Interviewer: What is the target, and where does the binder sit?

Designer: It is an ABM domain-containing protein from Pseudomonadota. A 72-residue minibinder lays its first and third helices against a helical patch and neighboring loops. All structures and binding effects here are computed, with no experimental measurement behind them.

Interviewer: The target sequence is: MSTQTSSSTPRPVNGMQLTLLAFIRAKPGLGDELGRRLGNLVEPARAEPGNINYDLHRSNDDADVWVLYENWKGPADLAAHFELPYMKAFVAALPEVLEGEMDLRRCAMVSTVSTKP

The starting binder is: SKDLNNLKKLFEKMLGAVADKHALKVPNDEKKMKILASNHDDAIDLVKKAKSKEELVKIYDSYVEKFDKAAQ

Modelled complex:
């Protein structure tokens, strides 16, 4: 049985765990192509030993916008992800499909993982 | 060159992640922390001056190695 004081600020579930939210906009007309390229990353990223989840989403409000929700065991694992050849190839080709800057937001998960069925 | 500038911003974020990885290994080593910070600053300066994506990849690969050596 865990105890929790009512005055405590929520603490990260795993002090090293790193959440990454990536908001990625395609150039006009390239929403489907960006999605295809991002989709090709899902299986390799999930196969990395440091990956907890790697979930690709398409915005319901803007078909050119894609979102990756990622959790990594620690910052070193996200760094290792960026160092892999398939990720470097994806990044180097981004100018073909990317509109503007890639919006990467690093977060610490402070609630527990949901266990609802 | 708008595409190149956007790519530069991404490489800056990636370099930051790698530098942070190594800094976490040596949190109380002031000498190594200073070398890591200097290498990181140098890498960012080179990224900002880069003229191509091929150059960005070369800078990244070089400094990934330099960060590793600095933290040893």
């Amino acid at each position: 049985m865990s105890t929790q004081t009512s005055s405590s600020t929520p603490r990260p579930v795993n002090g090293m765990q790193l959440t990454l939210l990536a908001f990625i906009r395609a150039k006009p007309g390239l929403g489907d192509e960006l999605g295809r390229r991002l989709g090709n990353l899902v299986e390799p990223a999930r196969a990395e030993p440091g990956n907890i989840n790697y979930d690709l989403h398409r915005s319901n409000d803007d078909a050119d916008v894609w979102v990756l929700y990622e959790n990594w065991k620690g910052p070193a694992d996200l760094a290792a992800h960026f160092e892999l050849p398939y990720m470097k190839a994806f990044v180097a080709a981004l100018p073909e499909v990317l509109e503007g800057e890639m919006d990467l937001r690093r977060c610490a998960m402070v609630s527990t993982v949901s266990t609802k069925p | 060159s708008k595409d190149l500038n956007n790519l530069k911003k991404l490489f800056e974020k990636m370099l930051g992640a790698v530098a942070d990885k190594h800094a976490l290994k040596v949190p109380n080593d002031e000498k190594k922390m200073k070398i890591l910070a200097s290498n990181h600053d140098d890498a960012i300066d080179l990224v900002k001056k880069a003229k191509s994506k091929e150059e960005l990849v070369k800078i990244y690969d070089s400094y990934v190695e330099k960060f590793d050596k600095a933290a040893q």

Each step edits the best design so far, the parent. What does N to K at position 6 do?

Designer: Predicted affinity falls sharply. On the binder's first helix, N6 lies against target G100 and E101 and hydrogen-bonds to the G100 backbone. The variant has no reliable pose, so the cause is uncertain.

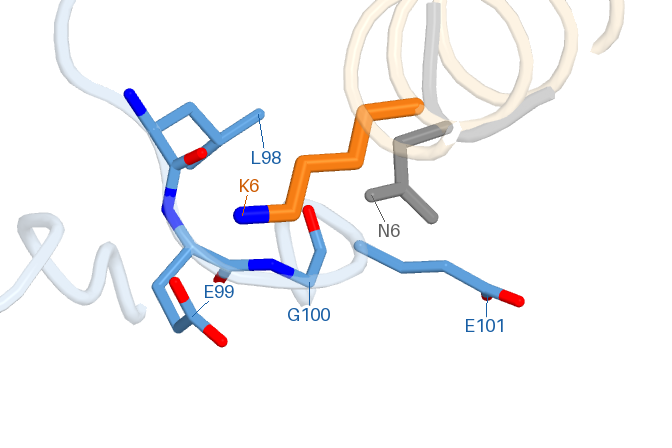
N to K at position 6, overlaid on the parent's pose near target G100 and E101, with the old side chain gray, the new orange and target residues blue. Dashes in these pictures mark polar contacts in a single prediction; the text goes by what most predictions agree on, which may be fewer bonds.

Interviewer: And L to K at position 7?

Designer: It is far inferior by the score. Binder L7 rests on target V91 and P95, and the variant cannot be placed confidently. A charge probably suits that nonpolar patch poorly.

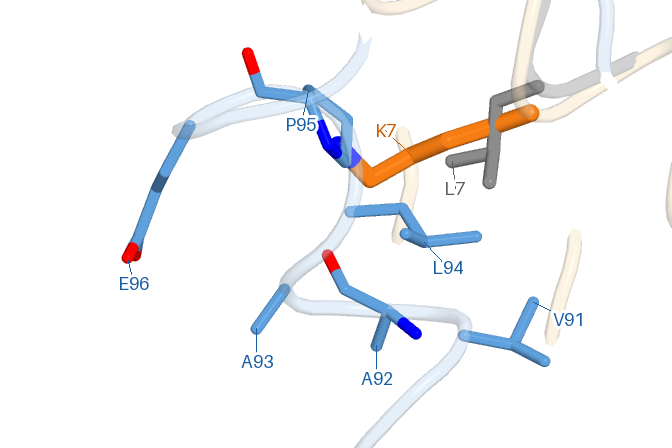
L to K at position 7, overlaid on the parent's pose near target V91 and P95.

Interviewer: What about K to T at position 9?

Designer: The calculation strongly disfavors it. Binder K9 lies against target E101, while the variant finds no dependable pose. Threonine may lack the reach and charge for that acidic neighbor, and it also suits helices less well.

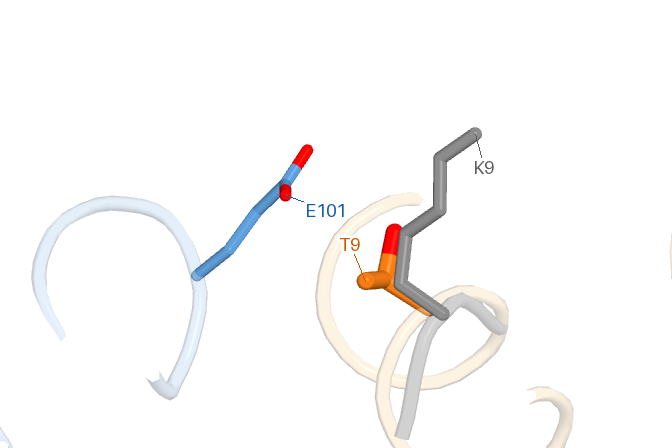
K to T at position 9, with target E101.

Interviewer: How does D to E at position 20 fare?

Designer: Predicted affinity rises greatly, and this becomes the parent. Binder D20 has no lasting contact, whereas E20 forms a salt bridge with target R106. The charge is unchanged, so the extra reach probably matters.

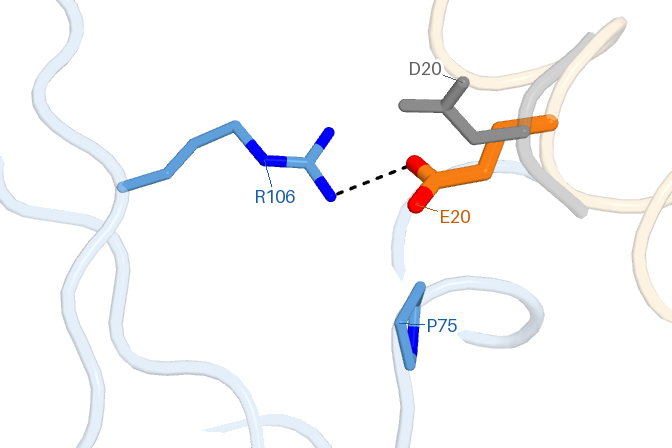
D to E at position 20, with target P75 and R106.

Interviewer: What of H to Q at position 22 together with V to F at position 57?

Designer: The pair is predicted to improve binding, and both are kept. Neither residue at 22 holds a target contact. On the third helix, V57 only grazes target A92, but F57 lies across K88, V91 and A92. That broader packing is a plausible cause, though neither edit is tested alone.

Elsewhere, binder E20 and Y60 gain packing against target P75 and E83, respectively. Binder L7 leaves target V91, K9 loses a salt bridge to target E101, and K13 loses its hydrogen bond to the target's M102 backbone.

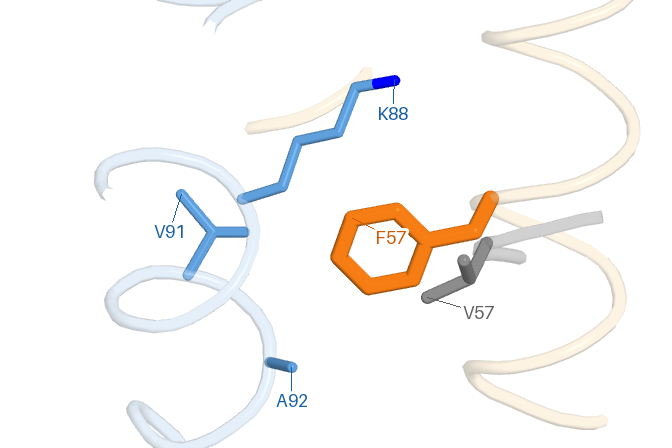
V to F at position 57, with target K88, V91 and A92.

Interviewer: And Y to G at position 60 with D to Q at position 61?

Designer: This step is far inferior by the score. In the parent, Y60 rests on target E83 and K88, and D61 forms a salt bridge with that lysine. The variant has no trustworthy pose. The lost ring, the lost charge or glycine's flexibility could each contribute.

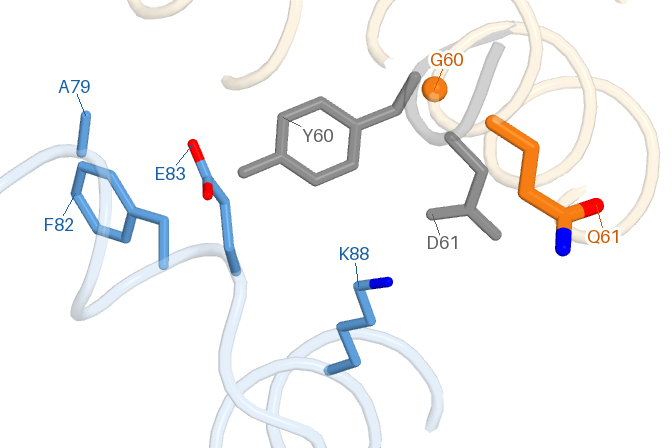
Y to G at position 60 and D to Q at position 61, overlaid on the parent's pose near target E83 and K88.

Interviewer: What about M to V at position 14 with L to F at position 24?

Designer: Predicted affinity drops steeply. Binder M14 contacts target F82 and V91, and L24 meets target P75. Valine may be too short or phenylalanine too bulky, but the edits come together and the variant's placement is uncertain.

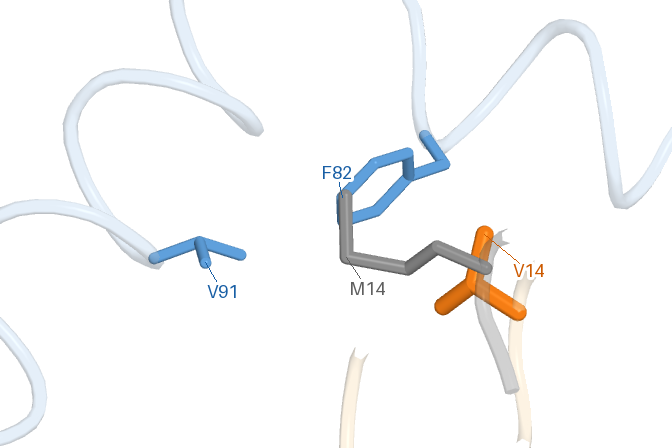
M to V at position 14, with target F82 and V91.

Interviewer: How about N to W at position 6?

Designer: It is about level by the score, so the parent stays. Tryptophan gives up the hydrogen bond to target G100 but spreads along the loop from L98 to E101. Wider packing may compensate in a way lysine cannot.

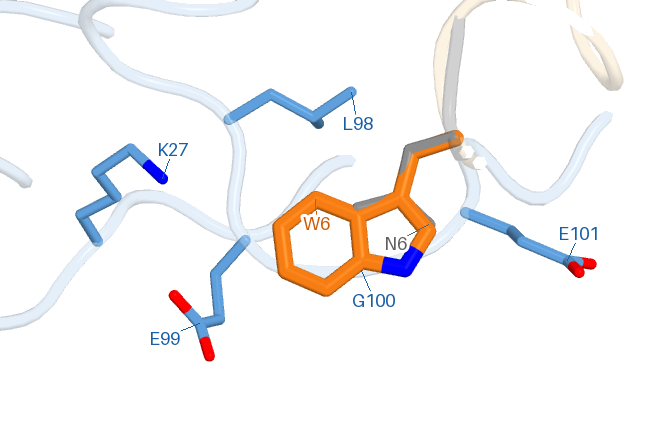
N to W at position 6, with target L98, E99, G100 and E101.

Interviewer: And E to M at position 20?

Designer: Predicted affinity hardly moves, and E20 stays. Both side chains lean on target P75, and binder K53 gains contact with target A92. Since methionine cannot form a salt bridge, length may matter more here than charge.

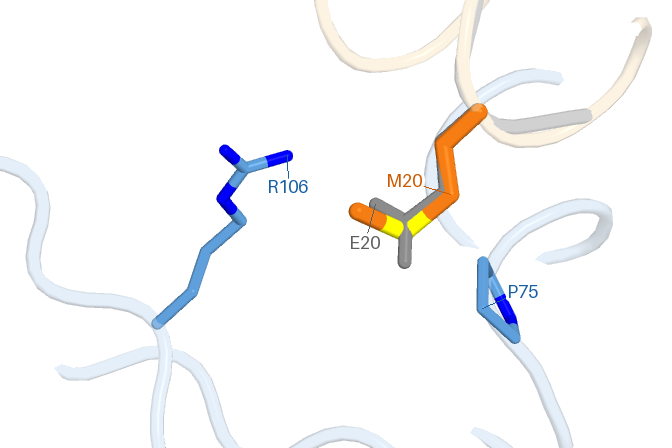
E to M at position 20, with target P75 and R106.

Interviewer: What happens with L to E at position 10?

Designer: It is heavily disfavored by the calculation. Binder L10 nestles against target V91 and M102, whereas the variant has no convincing placement. Burying a carboxylate against those nonpolar side chains is probably costly.

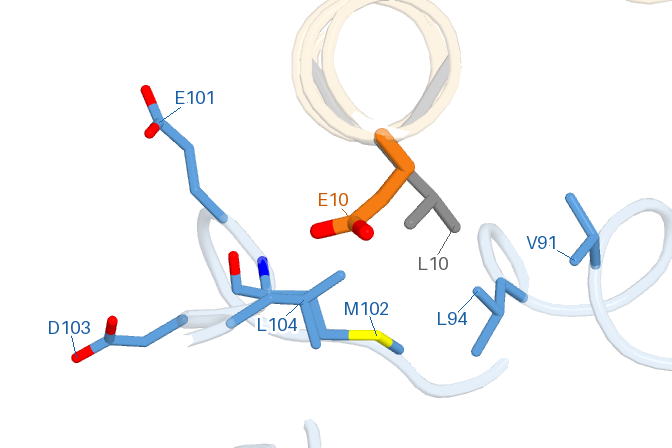
L to E at position 10, overlaid on the parent's pose near target V91 and M102.

Interviewer: What does Y to R at position 60 do?

Designer: It is predicted to impair binding severely. Arginine loses tyrosine's packing against target E83 and puts a positive charge beside K88, which probably repels it. Binder V18 gains contact with target E83, but L24 leaves target P75, and F57 leaves target K88 and V91.

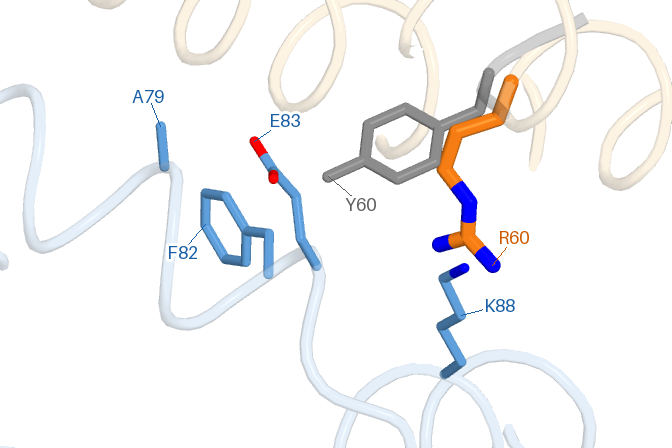
Y to R at position 60, with target E83 and K88.

Interviewer: And K to Y at position 21 with F to I at position 57?

Designer: Predicted affinity falls a long way. Binder K21 lies over target A76 and A79 and forms a salt bridge with E83, while binder F57 covers target K88, V91 and A92. The variant's pose is unreliable, and losing either the charge or the phenyl ring could be responsible.

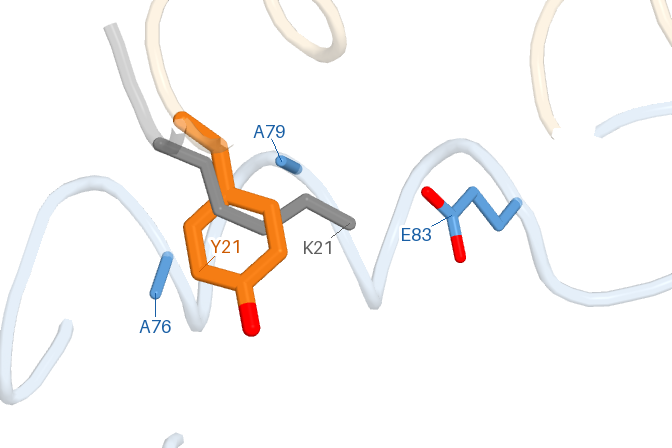
K to Y at position 21, with target A76, A79 and E83.

Interviewer: How does V to W at position 64 fare?

Designer: It is much inferior by the score. Tryptophan keeps valine's contact with target E83 and adds A79. However, binder K21 loses its salt bridge to target E83, and binder D61 now sits near that like charge. The bulky ring seems to upset the charge pairing.

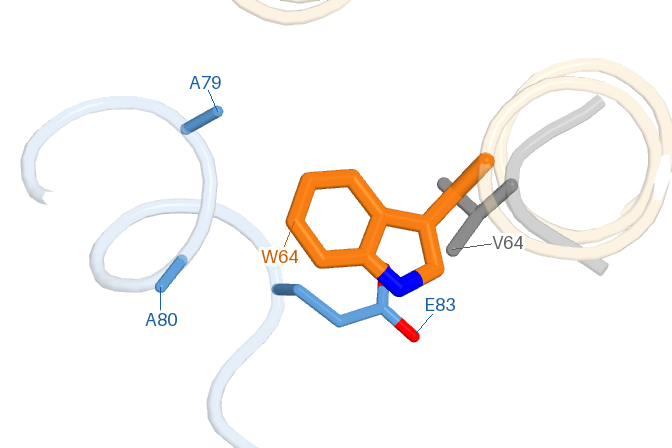
V to W at position 64, with target A79, A80 and E83.

Interviewer: What about Y to E at position 60?

Designer: The calculation disfavors it, though less than arginine. Where tyrosine rests against target E83 and K88, glutamate only brushes F82 and K88. A charge opposite to the lysine's apparently cannot replace the ring's packing.

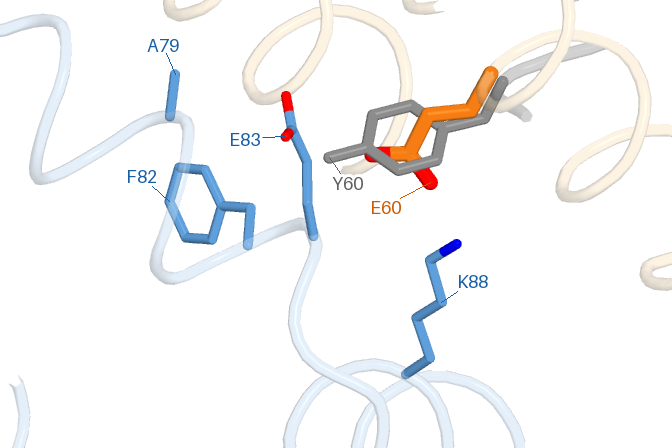
Y to E at position 60, with target F82, E83 and K88.

Interviewer: And K to I at position 13?

Designer: Predicted binding is essentially unchanged, so K13 stays. Either side chain meets target L104, suggesting the charge is dispensable. Binder K53 picks up target A92, while V64 loses contact with target E83.

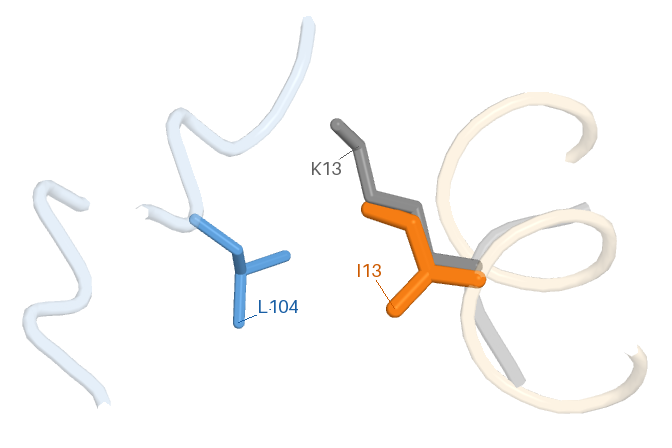
K to I at position 13, with target L104.

Interviewer: What of A to S at position 23?

Designer: It roughly ties the parent by the score and is not kept. Neither residue makes a persistent target contact, which fits the lack of effect.

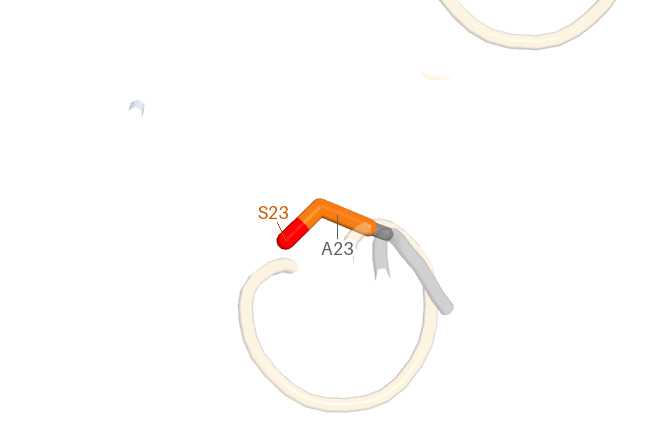
A to S at position 23, with no target residue near enough to show.

Interviewer: How about V to A at position 18?

Designer: Predicted affinity rises, and the edit is kept. Both residues merely skim target A79 and E83, so the local contacts do not explain it. Binder K53 gains packing against target A92, but that also happens in steps with no benefit.

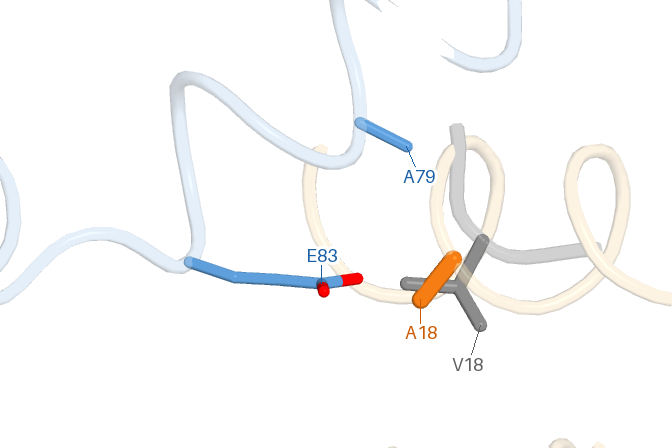
V to A at position 18, with target A79 and E83.

Interviewer: Which design is best overall?

Designer: That one, carrying V to A at position 18, D to E at position 20, H to Q at position 22 and V to F at position 57. It is far superior to the start by the score, and its interface is confidently predicted.

Its sequence is: SKDLNNLKKLFEKMLGAAAEKQALKVPNDEKKMKILASNHDDAIDLVKKAKSKEELFKIYDSYVEKFDKAAQ

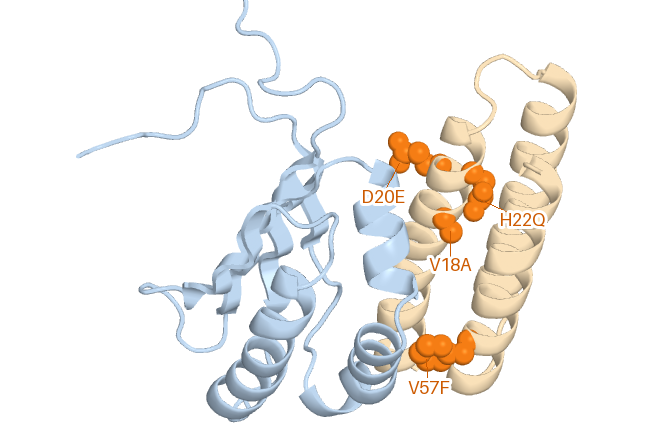
The whole final complex, with the target pale blue, the binder pale orange and side chains that differ from the start as orange spheres.

Interviewer: What does this target want from a binder?

Designer: The predictions favor nonpolar side chains at binder positions 7 and 10, facing target P95, V91 and M102, and tyrosine at 60 against target E83 and K88. Binder M14 and F57 appear to extend that packing, and K21 and D61 supply salt bridges, though these four are edited only in pairs.

Around that core, they favor a long side chain at 20, glutamate or methionine, reaching target P75. They prefer lysine to threonine at 9 and alanine to valine at 18, and accept asparagine or tryptophan at 6. They argue against lysine at 6, charges at 7, 10 or 60, and a bulky ring at 64 beside target E83.